# Designing a minibinder for myosin light chain alkali

Our target is myosin light chain alkali, from Arthropoda.

Target sequence: MAADLSGKDVERAQFVFSIYDSDGTGAVDCCELGGVLRALNLNPTCATIEKLGGTKKKGEKKLTLDEFLPIFSACKKDKDQGVYEDFLECLKLYDKAENGTMLGAELSHTLLSLGERLEDKEVDEVLKDCLDPEDDEGMVQYVPFLKKLMAA

Starting binder: MRKREEKREVRRRVLKKEILNIIMSILIEVIFRLEQEYESGESSGEEEDEDEEEYRYRKRILKIKKEFKKRNKKRYRERREEILEILREER

Here is the predicted structure of the unmutated complex.
């Protein structure tokens, strides 16, 4: 069932699983399934996470690594995870000059305003890591930003 | 000590994915707003608005809407239903 995972995929899964297995029991709570998949550079929808066995409440069900590997494989095959082109088209909405730049202040403000699940400092941490400094006119290049966000 | 640094890197990857989800939600909400404008009949009177920049922006969004929905049917449907549920609760 997980036979189409490479050895590197399994190693990555083991590593991420060990981080979420804080008690060292060999099992991770299914409410963490979305976080585990995202840590493995996947971006499933909430419906996909639920279909694959994710739960909303802690303590309902636990998942071993052996049970997780088929889930990881299935999620990798899911088409609806967002591709670079989708994210690029979104940021292009802010690029009125169609020259590959947008106002850095506008990007920052939008992410802070719409990031309901994230604290302001978490958004700032990602921007500091992935976003090049503004130029003299306050503009940033969003293609390099997006590539850094999506890097594995 | 090494475990802490590795945990921080994993957390950072998760944060990056959450930022990508915010970016995706922006586009879905823009598309949803345009659909609401058409349903209310508001855009039918907008022919009096001769602002070329606004017209090009709307046209670009409509093109994006078609391609995006084709690739992201499930994600668009999920977010749209979430928005509709929020609006029903506010009524």

Every structure and binding effect here is computed, not measured.

## K17W

We begin in the binder's first helix, where K17 lies against target R38 and hydrogen-bonds to N41. With K17W, affinity for the target will probably increase. Tryptophan keeps those contacts and also reaches target N43 and F87, so its broad ring likely covers surface that slender lysine leaves open. This mutant becomes our incumbent, the design to beat.

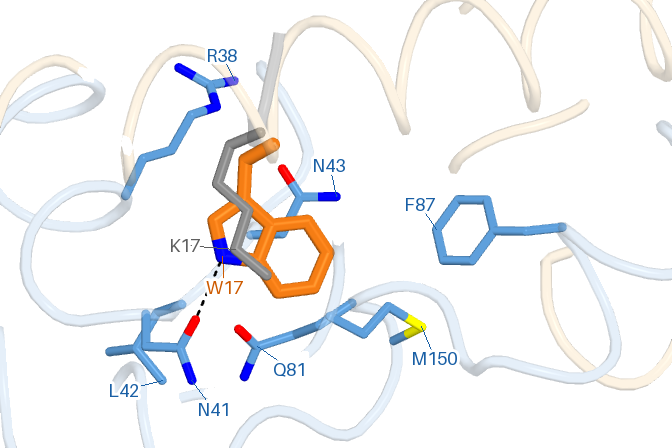
K17W near target R38, N41, N43 and F87, with the old side chain gray, the new one orange and target residues blue. Only one of the repeated predictions is pictured each time, with dashes for its possible hydrogen bonds; a bond that most other predictions lack is treated as absent in the text.

## L27H+I64R+E78Y

Binder L27 touches target C90, I64 touches E89 and L93, and E78 hydrogen-bonds to the backbone of C46 and A47. It would seem that L27H+I64R+E78Y leaves affinity far lower. No reliable bound arrangement emerges. Replacing greasy side chains with polar ones may contribute, but we cannot separate the mutations.

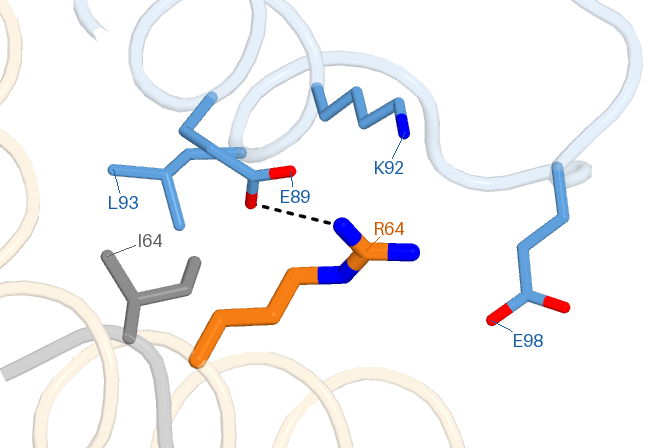
I64R beside target E89, K92, L93 and E98.

## L15I+N21L+R60M

Binder L15 rests on target E122 and V126, N21 hydrogen-bonds to N43, and R60 engages E98 and the K92 backbone. Carrying L15I+N21L+R60M, the binder is predicted to interact far more weakly than the incumbent. Its placement is uncertain, though leucine and methionine side chains cannot make the old polar bonds, which may matter.

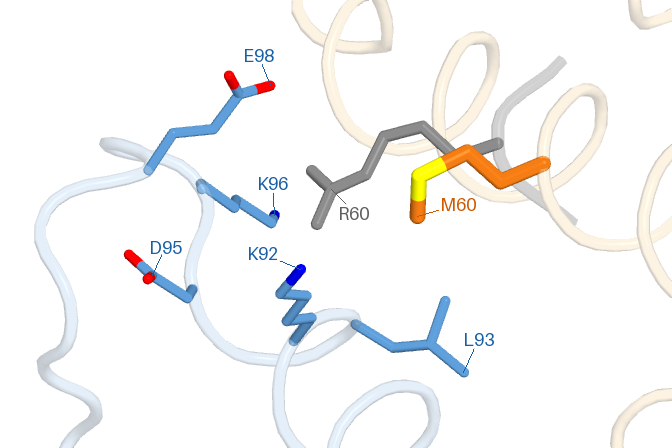
R60M, overlaid on the earlier pose, near target K92, D95 and E98.

## V30A+I64T+R75Y

Binder V30 grazes target L93, and I64 sits on E89 and L93. R75 forms a salt bridge with target D80 and bonds to the backbone there and at N43. The V30A+I64T+R75Y change decreases predicted affinity. Both smaller residues lose L93, while tyrosine lies along the target's D80 to G82 loop without arginine's bonds. Either loss could be responsible.

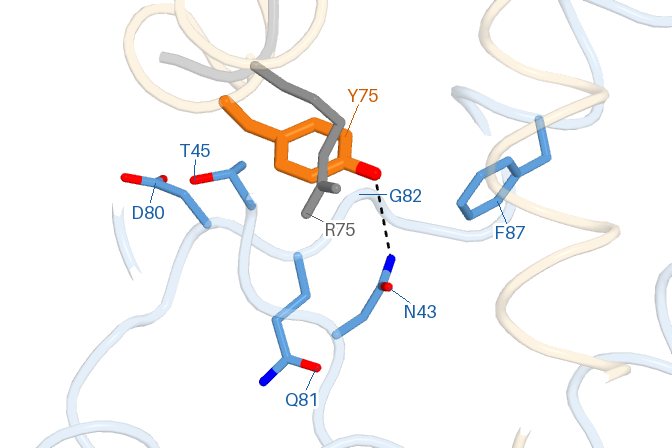
R75Y near target N43, T45 and D80, with the old binder overlaid on the new pose.

## L20K

Binder L20 nestles against target F87, L149 and M150. In the event of L20K, affinity will probably fall sharply. Lysine still reaches F87 and L149 but loses M150, and binder W17 lets go of target N41. The likely problem is a charge forced into a hydrophobic patch, where little replaces the water it sheds.

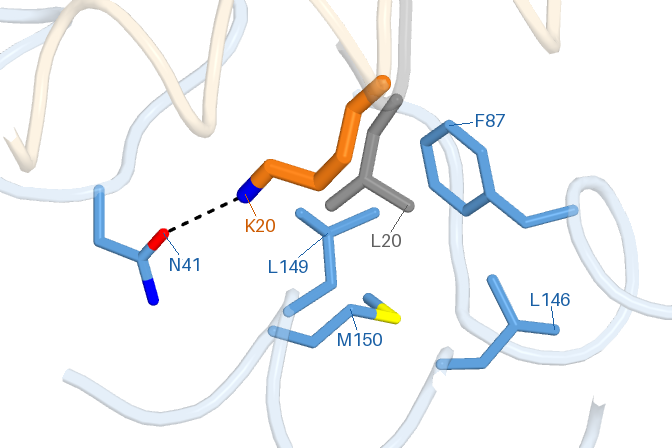
L20K among target F87, L149 and M150.

## W17R

Back to binder W17, which spans target R38, N41, N43 and F87. W17R would seem to leave affinity lower. Arginine touches only R38 and N41, without the hydrogen bond. Like the original lysine, it misses N43 and F87, supporting the idea that the ring's coverage matters.

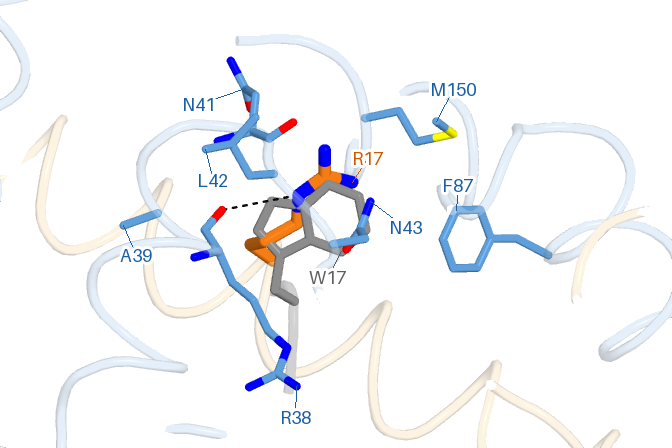
W17R near target R38, N41, N43 and F87.

## E6Q+I22R+K74Y

Binder E6 lies on target F15, I22 on L111, L114 and G115, and K74 hydrogen-bonds to T48. With E6Q+I22R+K74Y, the modelled interaction is weaker than the incumbent's. Glutamine keeps F15, arginine retains only L114, and tyrosine merely brushes T45 and D80. Charge among the target's leucines is a plausible culprit, though not an isolated one.

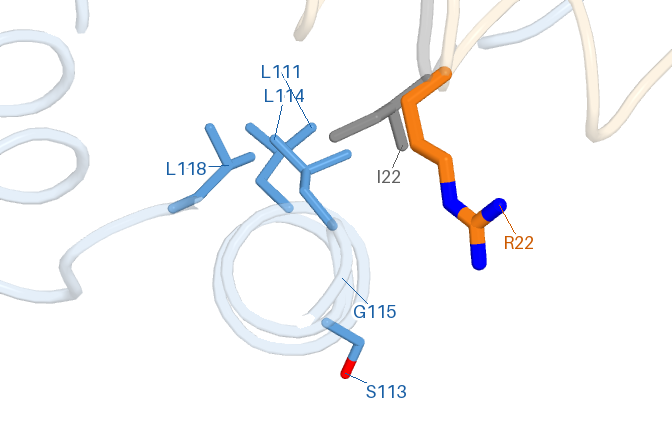
I22R beside target L111, L114 and G115.

## E6S

Now binder E6, the neighbor of target F15, changes alone. E6S decreases the binder's predicted affinity. Serine hardly reaches the ring, and binder I23 also loses target F87, despite new contacts elsewhere. Perhaps glutamate's carbon stem supplies useful packing, as glutamine's can.

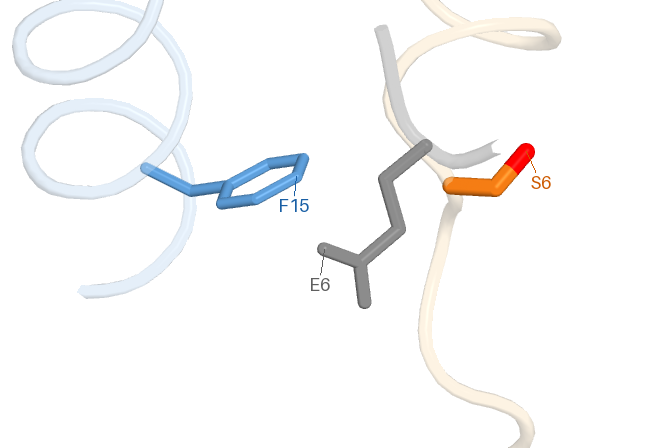
E6S next to target F15.

## K7A

Next door, binder K7 leans on the target's I19. With K7A, affinity will probably stay about where it is. Alanine only skims that isoleucine, suggesting the contact contributes little. We keep the incumbent.

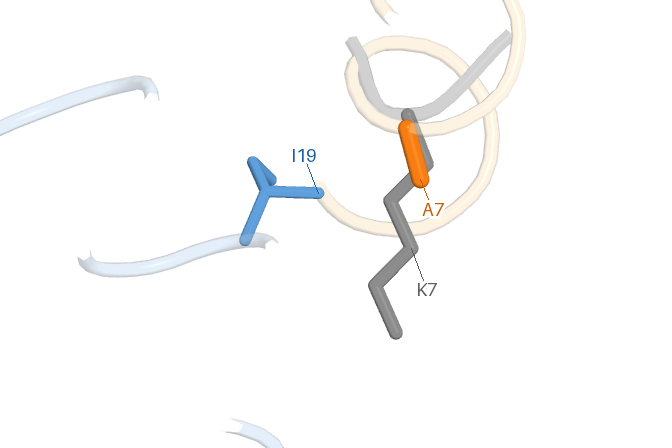
K7A next to the target's I19.

## F68Q+N72H+K73P

At the turn between the binder's second and third helices, F68 rests on target D86, N72 hydrogen-bonds to it, and K73 has no lasting partner. It would seem that F68Q+N72H+K73P leaves affinity higher.

Q68 hydrogen-bonds to target E89 and the D86 backbone, H72 bonds to both D80 and D86, and binder R71 gains a salt bridge with E89. Hydrogen-bond donors plausibly suit this acidic surface better than a phenyl ring does. P73 stays off the target, although proline can steady the start of a helix. Credit belongs to the set, which joins K17W in our new incumbent.

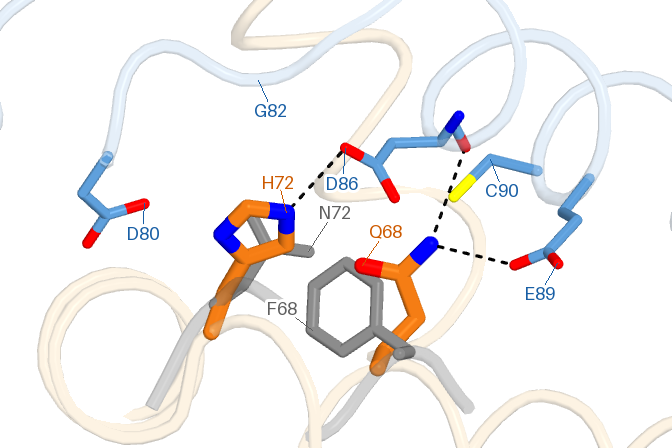
N72H and F68Q near target D80, D86 and E89.

## R13F+I19V+I83N

Binder R13 touches target A39 and hydrogen-bonds to N41. The binder's I19 meets target L111, V126 and L149, and I83 meets L114. Carrying R13F+I19V+I83N, the binder is expected to hold far more weakly than the incumbent. Phenylalanine adds target R38 and A152 but forfeits the hydrogen bond, valine keeps the same partners with less bulk, and asparagine loses L114. Thinner hydrophobic packing may be part of the cost.

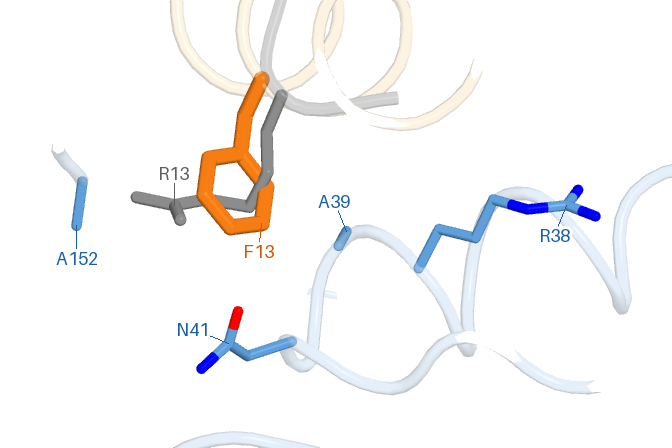
R13F among target R38, A39, N41 and A152.

## K16R

Binder K16 lies against target L149. The K16R change lowers predicted affinity. Yet arginine keeps L149, adds C130 and bonds to the K148 backbone. Elsewhere, binder R12 and R60 lose salt bridges while R11 gains one, so the contacts offer no clear explanation.

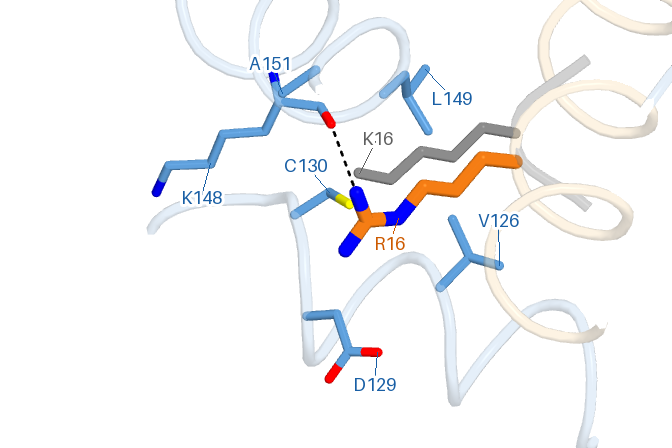
R16 of the K16R mutant and the original lysine near target C130, K148 and L149.

## W17H+R71Y+E90Y

Binder W17 covers the patch from target R38 to F87, R71 pairs with D86 and E89, and E90 just brushes S113. In the event of W17H+R71Y+E90Y, affinity will probably drop steeply. The binder shifts, and neither tyrosine finds a steady partner. Histidine bonds to target N41 and N43 but, like lysine and arginine, misses F87. That gap and the lost salt bridges could both contribute.

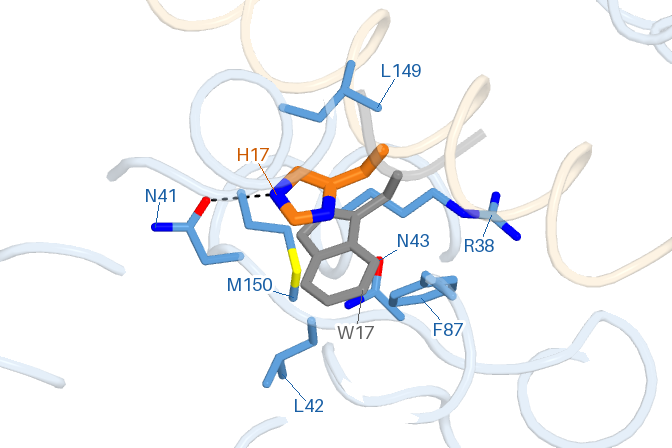
W17H near target R38, N41, N43 and F87.

## K16F+I26K+Y57E

Binder K16 touches target L149, and I26 sits on L93 and Y94. Y57 rests on target K96 and bonds to the L93 backbone. K16F+I26K+Y57E would seem to leave affinity much lower. Phenylalanine keeps L149, lysine contacts T110 and L114 instead, and glutamate keeps K96 without the backbone bond. Loosening the grip around target L93 is one possible cause.

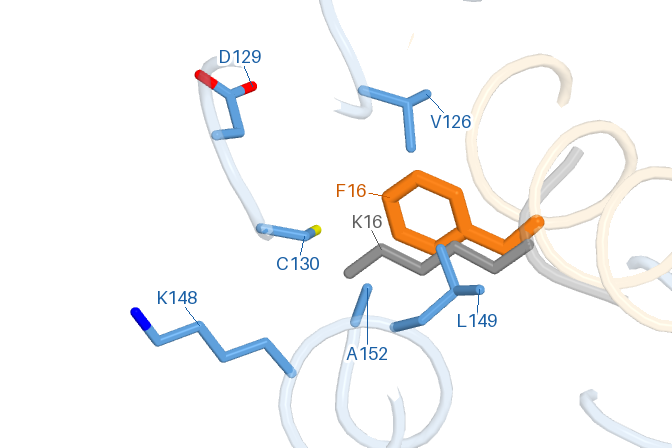
K16F near target V126, C130 and L149.

## E18D+L20V+I64P

Binder E18 contacts target L118, L20 meets F87, L149 and M150, and I64 touches L93. With E18D+L20V+I64P, the predicted interaction is far weaker than the incumbent's. No dependable complex appears. Shorter side chains may fall short of their partners, and proline may disrupt the second helix, but we cannot apportion blame.

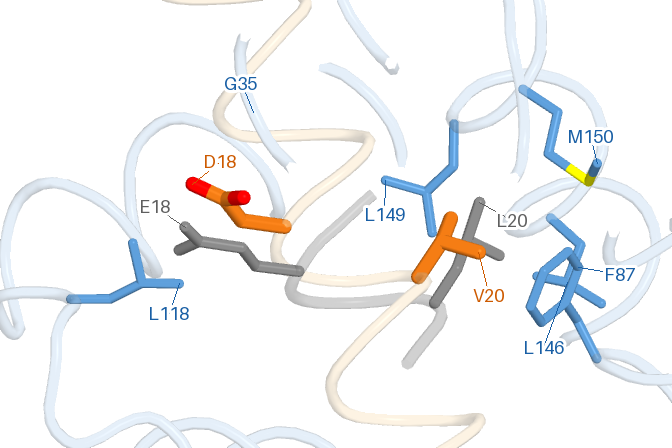
L20V and E18D near target F87, L118, L149 and M150.

## What this target wants

Our best design carries K17W+F68Q+N72H+K73P and is predicted to bind far better than the starting binder.

Final binder: MRKREEKREVRRRVLKWEILNIIMSILIEVIFRLEQEYESGESSGEEEDEDEEEYRYRKRILKIKKEQKKRHPKRYRERREEILEILREER

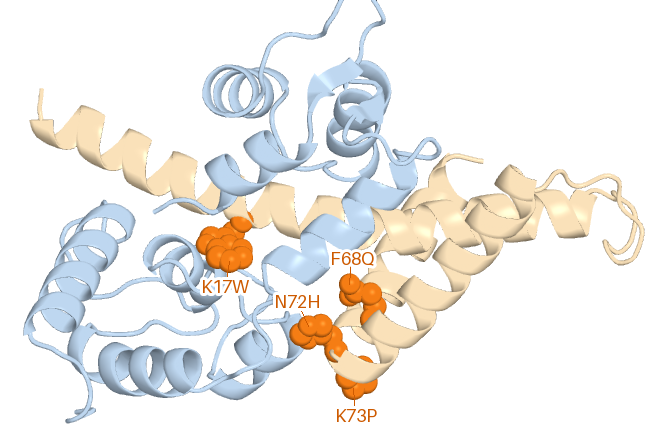
The final complex, with the target pale blue, the binder pale orange and the changed side chains as orange spheres.

The predictions favor a hydrophobic face on the binder's first helix. L15, I19, L20, I22, I23 and I26 meet the target's nonpolar side chains, including F87, L93, L111, V126 and L149. The clearest evidence comes from single mutations: keep leucine at binder position 20 rather than introducing charge, and choose tryptophan at 17, where it reaches target F87. Position 6 prefers glutamate to serine, position 16 prefers lysine to arginine, and position 7 tolerates alanine.

Around the target's acidic D80, D86 and E89, the predictions favor hydrogen-bond donors and positive charge, supplied by binder Q68, R71, H72 and R75. That evidence comes from combined mutations, as does the case for keeping binder I64 against target L93 and the polar bonds of N21 and R60.

Above all, the models advise against putting charge into the hydrophobic face, and more tentatively against shrinking its side chains or trading away salt bridges for aromatic rings.